An arginine projects from a helix of phosphoglycerate dehydrogenase from Bifidobacterium moukalabense, placing a positive charge beside a stretch of hydrophobic side chains. This protein, possibly a single domain of the enzyme, is the target of a nanobody. All structures and outcomes here are computed predictions, and no binding has been measured.

Target sequence: MNNVLSIAWKLEWLQVHGYVREINGEQTLSTKALSLISKVPVVRLRLAVAKGMLEEGNTFHIPEDMLRDMRRGIKELQAKYNTTSMIEILYAEATK

Starting nanobody: EVQLVESGGGLVQAGGSLRLSCVASGITIDNQIMAWYRQPPGNERDWVATIAEFFKLYADSVKGRFTVSRDNAKNTLYLQMNSLEPEDTATYYCWDDNNDIWGQGTLVTVSS

Structure prediction before any mutation:
């Protein structure tokens, strides 16, 4: 029945499993989800949160080295899955 | 061909506001990692802000004053700049990180 899962279905799955939540009408990644799509280790992201650099929600400030590492990881996964959709990438990483 | 065209730059007094636009053609930007950079006169190009599907990132120097956004229907990236200071004077560039395409830039001059 689920040979081809829709984006909407994958988003709902991600929401039920705690990777994405809605805050003030906007979809927001958990720290674990951000780690999965960027390949930045979760401990590094949690340290940034503790320093007030990276917060839950959809707006952050970070140093350039973390920006570069996140960019590289996202682009590697975009190439791996041949898509720019973060929902598709996150679902694939979360369910492998 | 992917093209990015910035507009909205100009001369503004310190404390003022400007909104920069970056119109994309040849690609839909809604899933792209897009960014604003600026190059002050005689200096290197500095990162300002990044927008992705689920998050926005800002340099410390513009936190609380600048807001990046996009309008998918118009295929346009925006930078709202408030509380402008003379050190914000620069040529501002829009960048599509996925295609490594830059716009030609728009000059912002902030006078005291």
């Amino acid at each position: 029945m689920n040979n081809v899962l829709s984006i909407a279905w994958k988003l709902e799955w991600l929401q039920v499993h705690g990777y994405v939540r809605e805050i003030n009408g906007e979809q927001t990644l958990s720290t674990k989800a951000l780690s999965l799509i960027s390949k930045v280790p979760v401990v590094r992201l949690r340290l940034a949160v503790a320093k007030g650099m990276l917060e839950e929600g959809n707006t952050f400030h970070i140093p350039e080295d973390m920006l570069r590492d996140m960019r590289r990881g996202i682009k590697e996964l975009q190439a791996k899955y041949n898509t720019t959709s973060m929902i598709e990438i996150l679902y694939a990483e979360a369910t492998k | 061909e992917v093209q990015l065209v910035e507009s909205g730059g100009g001369l503004v007094q310190a404390g003022g506001s400007l909104r920069l636009s970056c119109v994309a053609s040849g690609i839909t930007i809604d899933n792209q990692i897009m960014a604003w950079y600026r190059q002050p006169p005689g200096n290197e190009r500095d990162w300002v802000a990044t927008i992705a599907e689920f998050f926005k990132l800002y340099a410390d120097s513009v936190k609380g004053r600048f807001t990046v956004s996009r309008d998918n229907a118009k295929n346009t990236l925006y930078l709202q700049m408030n509380s402008l200071e003379p050190e914000d004077t620069a040529t501002y560039y829009c960048w599509d990180d996925n295609n490594d395409i830059w716009g030609q830039g728009t000059l912002v001059t902030v006078s005291s």

Numbering runs sequentially along each chain, not by an antibody scheme. The nanobody lays CDR2 along the target's 58–62 loop and reaches the arginine, Arg71, with CDR3. Each candidate edits the baseline, the best nanobody so far, and is compared with it.

The first candidate is Asn31Asp + Asp97Gly. In CDR1, Asn31 grazes target Thr84, while in CDR3, Asp97 forms salt bridges with target Arg71 and Lys75. The pair is predicted to reduce affinity sharply, and the model cannot place the nanobody reliably. Losing the carboxylate that faces these positive charges is a plausible cause.

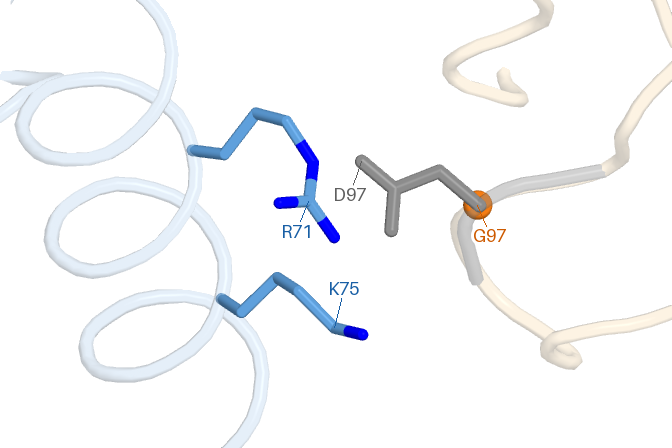
Asp97Gly overlaid near target Arg71 and Lys75, with the old side chain gray, the new residue orange and the target blue. Only one of the repeated predictions is pictured each time, with dashes for its possible hydrogen bonds; the discussion ignores those that don't recur across predictions.

In Asn31Leu + Gln32Thr + Asn98Tyr, the CDR1 residues being replaced only brush target Thr84, and Asn98 hydrogen-bonds to target Gln78. Next to the baseline, this candidate is predicted to bind far worse. Its pose is uncertain, though a bulky tyrosine may be unable to reproduce the amide's bond.

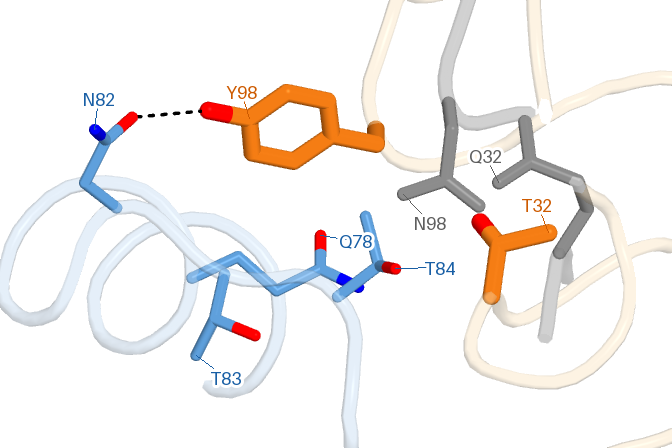
Asn98Tyr and Gln32Thr with target Gln78, Asn82, Thr83 and Thr84.

Glu53Met + Phe55Tyr + Leu57Phe alters CDR2. Glu53 hydrogen-bonds to the backbone of target Met86, Phe55 lies among target Leu34, Phe60, Met70 and Met86, and Leu57 touches target Phe60 and Ile62. The model expects binding to fall steeply and offers no dependable pose. A buried hydroxyl, crowding or the loss of a polar side chain could each contribute.

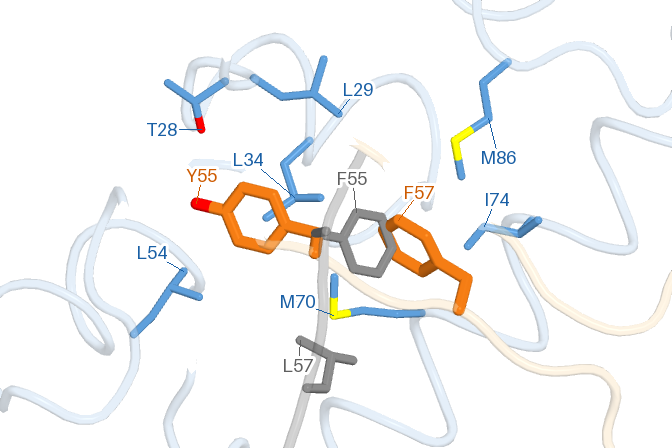
Phe55Tyr and Leu57Phe near target Leu29, Leu34, Met70 and Met86.

Glu53Gln + Phe55Met + Tyr58Phe revisits Glu53 and Phe55 and adds Tyr58, which rests on target Thr59 and pairs its backbone with target Phe60. Introducing these edits is predicted to raise binding, and all are carried forward. Gln53 keeps the bond to Met86, Met55 retains only Leu34, and Phe58 keeps Thr59 without the backbone pairing. These sparser contacts do not explain the gain.

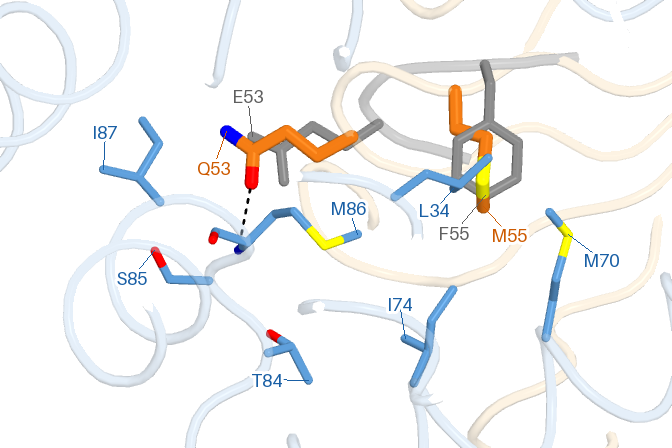
Phe55Met and Glu53Gln near target Leu34, Met70, Ile74 and Met86.

Phe54Arg + Asp97Gln replaces the salt-bridging aspartate and a CDR2 ring nestled among target Gln27, Leu29, Met86 and Ile87. The modelled effect is a large loss of affinity, with no trustworthy pose. Putting a charge in a greasy pocket and neutralizing the partner of Arg71 are both likely to be costly.

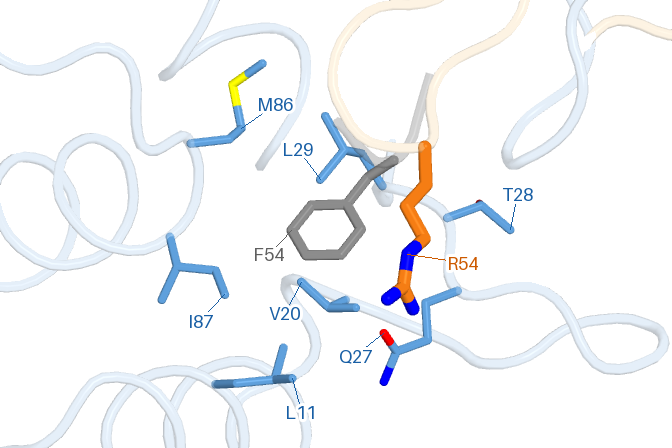
Phe54Arg overlaid near target Gln27, Leu29, Met86 and Ile87.

Ile33His + Phe54Tyr changes the same ring along with CDR1's Ile33, which touches target Ile74. This candidate is predicted to bind much less well than the baseline, and its placement is unresolved. Both edits bring polar atoms to hydrophobic surfaces, where they may lack hydrogen-bond partners.

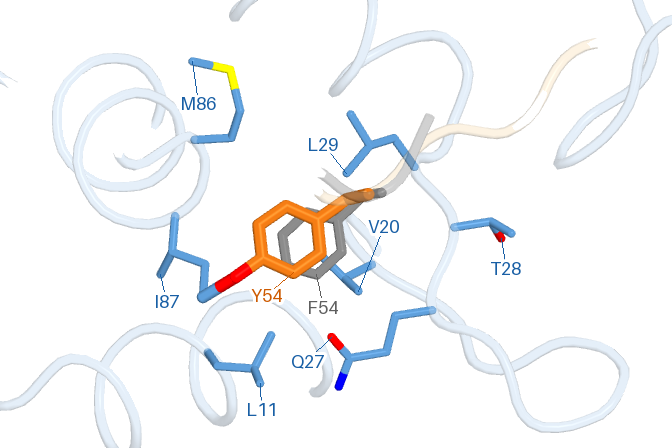
Phe54Tyr near target Leu11, Val20, Leu29 and Ile87.

Thr50Asp + Phe54Trp enlarges that ring and charges Thr50, a CDR2 residue in slight contact with target Leu67. Binding is expected to drop a long way. Trp54 reaches target Leu11 and Val20 but leaves Met86. Asp50 forms a salt bridge with Arg71, while the nanobody's Asp97 loses its own, so the new acid appears to compete for the arginine.

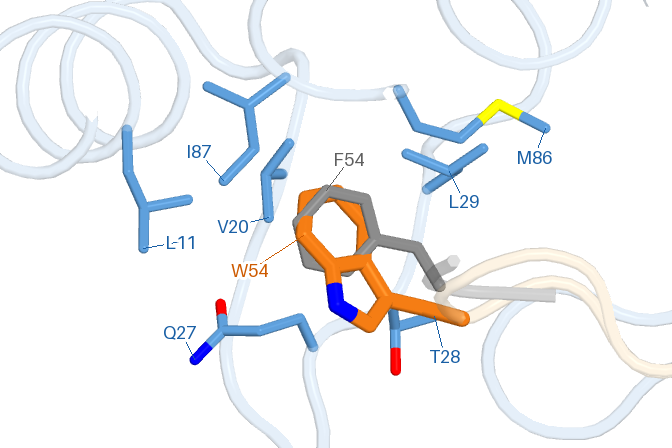
Phe54Trp near target Leu11, Val20, Gln27, Leu29 and Ile87.

In Lys56Gly + Leu57Phe + Phe58Tyr, the old lysine skims target Glu26 and Thr59, the leucine touches target Ile62 and Met70, and the phenylalanine meets Thr59. Making these edits should, by the model, lower binding greatly. No reliable pose emerges; glycine may loosen the segment, or a ring at 57 may crowd it.

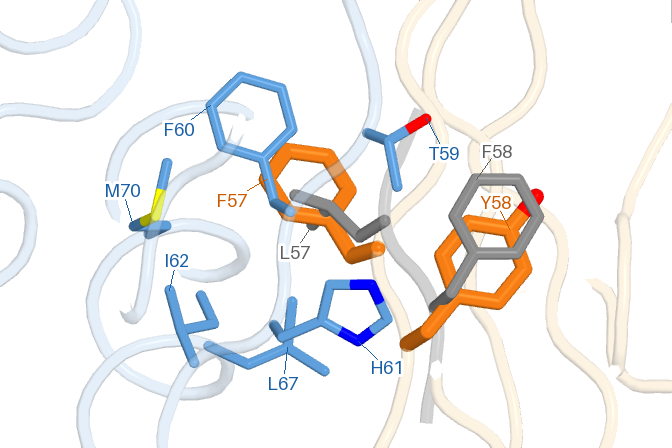
Leu57Phe and Phe58Tyr near target Thr59, Phe60, Ile62 and Met70.

Ala52Met + Phe58Leu replaces a CDR2 alanine that scarcely reaches target Met86 and the ring on target Thr59. The combination is predicted to enhance affinity and becomes the baseline. Met52 contacts target Ile74 and Met86, as the nanobody's Ile33 gives up Ile74. Leu58 touches target Thr59 and His61 and pairs its backbone with Phe60 and Ile62. Fuller hydrophobic packing and closer backbone pairing may both help.

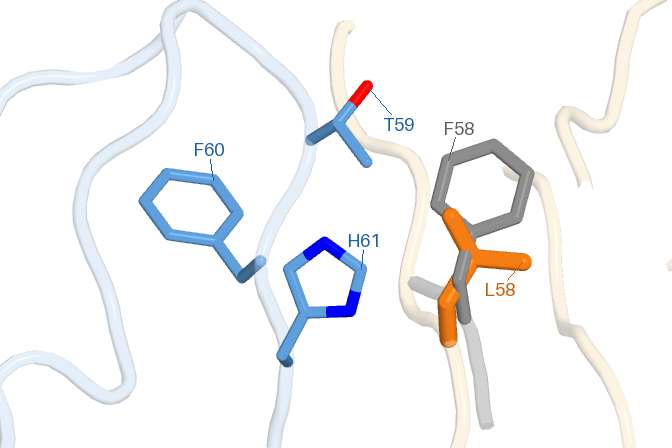
Phe58Leu with target Thr59, Phe60 and His61.

Met55Phe + Leu58Tyr restores starting residues in place of that leucine and of Met55, now against target Leu34 and Phe60. Relative to the baseline, predicted binding is far worse. Phe55 meets target Leu29, Leu34 and Met70, but Tyr58 keeps only the backbone bond to Phe60, suggesting a poorer fit along the target loop.

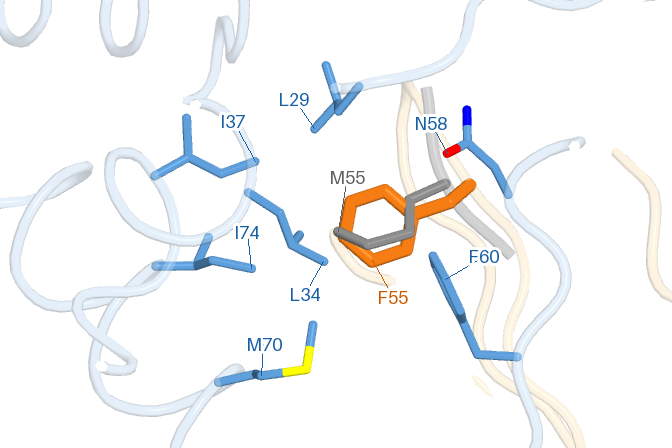
Met55Phe near target Leu29, Leu34, Phe60 and Met70.

Leu57Ile + Leu58Trp exchanges the leucine on target Phe60 and Ile62 and its neighbour on Thr59 and His61. The model expects binding to fall. Ile57 loses Phe60, and Trp58 loses His61 and the backbone bond to Ile62. These shapes may follow the loop less closely.

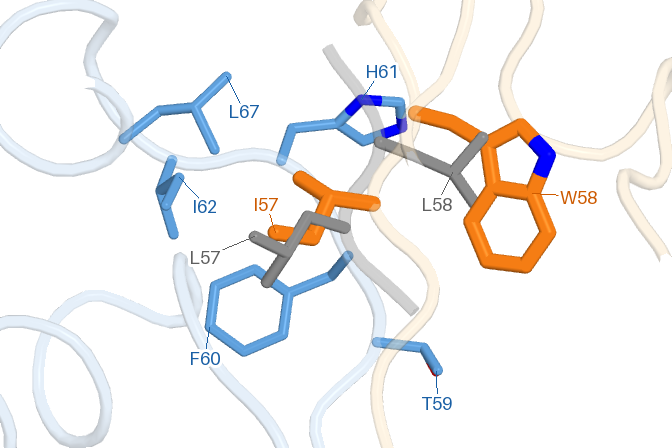
Leu58Trp and Leu57Ile with target Thr59, Phe60, His61 and Ile62.

Met55Trp + Leu58Asn again replaces the methionine on target Leu34 and Phe60 and the leucine beside the loop. Introducing the pair is predicted to weaken binding severely. Trp55 adds target Ile37, Met70 and Ile74, yet Asn58 loses Thr59 and the bond to Ile62. The large ring may be wedging the partners apart, despite its extra contacts.

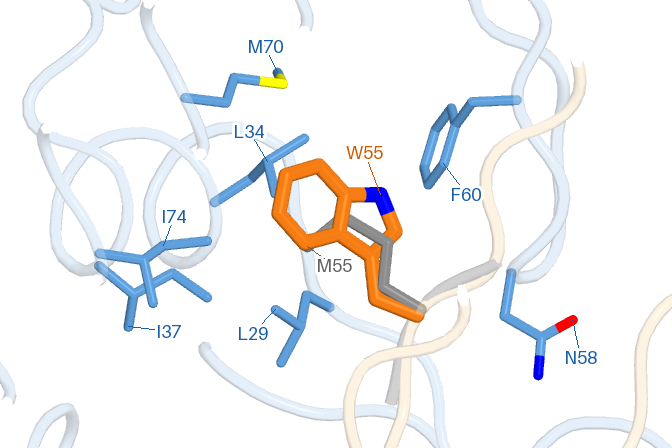
Met55Trp near target Leu34, Ile37, Phe60, Met70 and Ile74.

Phe54Val + Leu58Ser shrinks the ring in the target's Leu29 pocket and the leucine on Thr59 and His61. The result is a computed reduction in affinity. Val54 loses target Gln27 and Ile87, while Ser58 hydrogen-bonds to His61 but lets go of Thr59 and Ile62. The new bond probably cannot repay the lost packing.

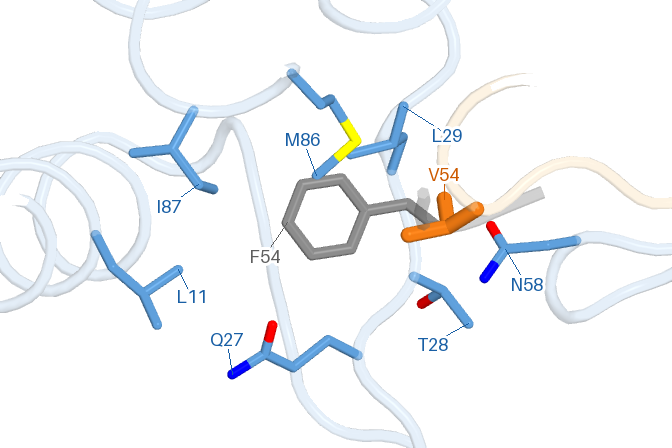
Phe54Val near target Gln27, Leu29, Met86 and Ile87.

Leu57Ala + Asp97Glu trims the leucine on target Phe60 and Ile62 and lengthens the acid facing Arg71 and Lys75. This candidate is predicted to bind better than the baseline and replaces it. Glu97 keeps the salt bridges, and Ala57 touches target Ile62 and Leu67. Elsewhere, Phe54 gains target Val20 and the framework's Trp47 gains target Glu64, although Gln53 loses its bond to Met86. A smaller side chain and a longer tether may together let CDR2 settle differently.

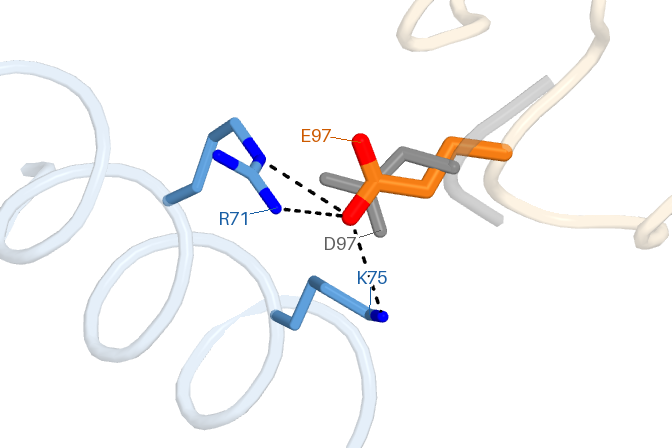
Asp97Glu with target Arg71 and Lys75.

Gln32His + Phe54Leu involves a glutamine glancing off target Thr84 and the ring now enclosed by target Leu11, Val20, Gln27, Leu29, Met86 and Ile87. Here the model expects binding to decline. His32 rests against Thr84, but Leu54 holds only Gln27 and Leu29, apparently leaving the pocket underfilled.

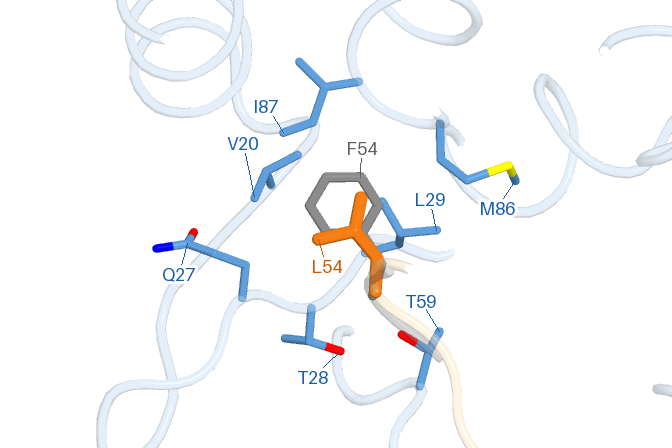
Phe54Leu near target Val20, Gln27, Leu29, Met86 and Ile87.

Met55Phe + Glu97Asp reverts the methionine, now among target Leu34, Ile62, Met70 and Ile74, and the acid paired with Arg71 and Lys75. These reversions are predicted to lower binding. The salt bridges survive, but Phe55 trades Ile62 and Ile74 for Phe60, and the nanobody's Phe54 loses target Val20. CDR2 seems to slip toward its earlier seating.

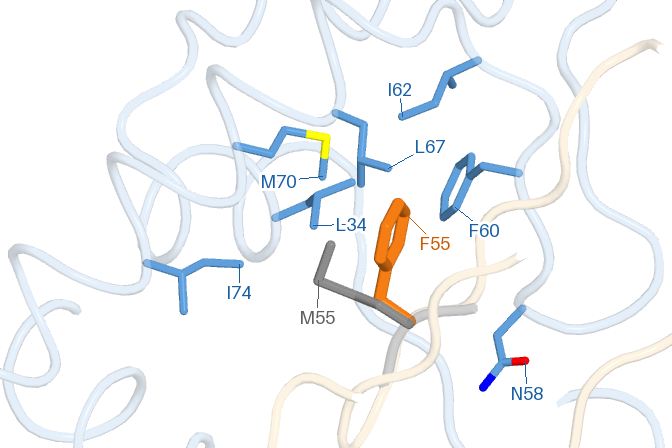
Met55Phe near target Leu34, Phe60, Ile62, Met70 and Ile74.

Gln32Arg + Lys56Ala changes the glutamine near target Thr84 and a lysine that now forms a salt bridge with target Glu26 and backbone bonds with Thr59 and Ile62. The pair is modelled as affinity-reducing. Arg32 stays peripheral and Ala56 preserves the backbone bonds, which points to the missing salt bridge as a likely cause.

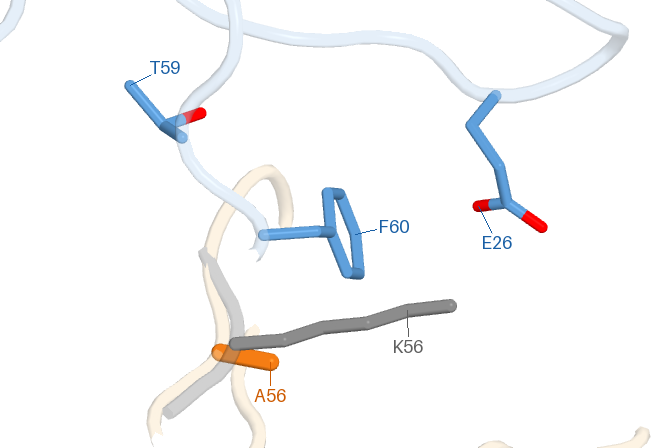
Lys56Ala with target Glu26, Thr59 and Phe60.

Thr50Arg + Phe54Leu replaces the threonine now resting on target Leu67 and the ring in the Leu29 pocket. Against the baseline, this candidate is predicted to bind far worse. Leu54 again fills little of the pocket, and Arg50 sits close to target Arg71. Repulsion may explain why the loss exceeds that of Gln32His + Phe54Leu.

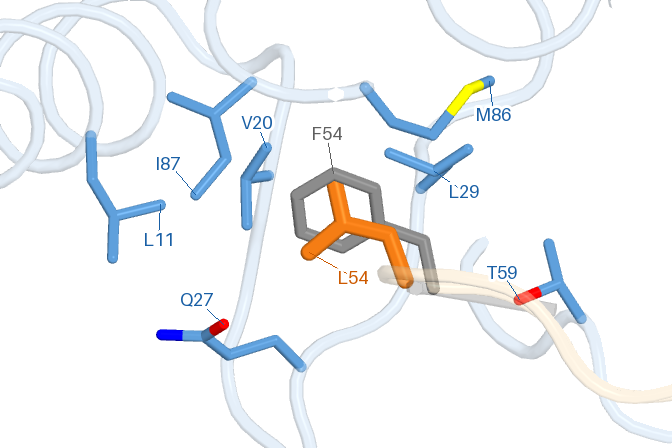
Phe54Leu near target Leu11, Val20, Leu29, Met86 and Ile87.

The best design is the start with Ala52Met + Glu53Gln + Phe55Met + Leu57Ala + Tyr58Leu + Asp97Glu. It is predicted to bind far better than the starting nanobody, with a confidently modelled interface.

Final nanobody: EVQLVESGGGLVQAGGSLRLSCVASGITIDNQIMAWYRQPPGNERDWVATIMQFMKALADSVKGRFTVSRDNAKNTLYLQMNSLEPEDTATYYCWDENNDIWGQGTLVTVSS

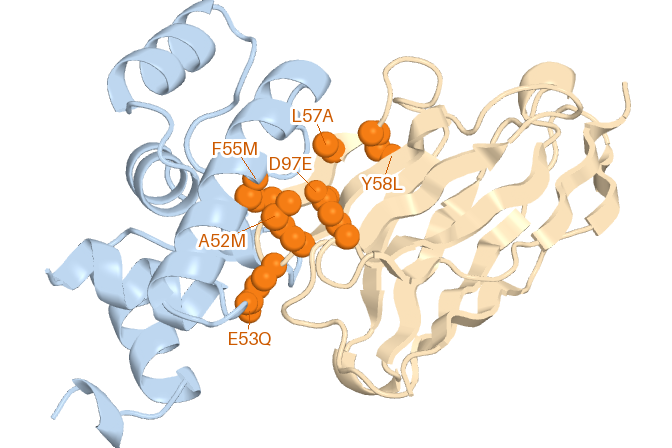
The final complex, with the target pale blue, the nanobody pale orange and side chains that differ from the start as orange spheres.

Because edits always come in groups, preferences at single positions are inferences. The predictions favor a hydrophobic CDR2 centred on Phe54, which fills the pocket around target Leu29, Met86 and Ile87; every candidate replacing it fares worse. They favor flexible methionines at nanobody positions 52 and 55, against target Ile74 and neighbouring hydrophobic residues, and a small alanine at 57. Leucine at 58 accompanies a gain, although it makes no clear contact in the final pose, where Lys56 supplies backbone pairing with the target loop.

Around this core, the predictions favor Lys56 opposite target Glu26, an acid at 97, preferably glutamate, opposite target Arg71 and Lys75, and Asn98 beside target Gln78. They disfavor a charge of either sign at nanobody position 50, a neutral residue at 97, and aromatic bulk at 55, 57 or 58.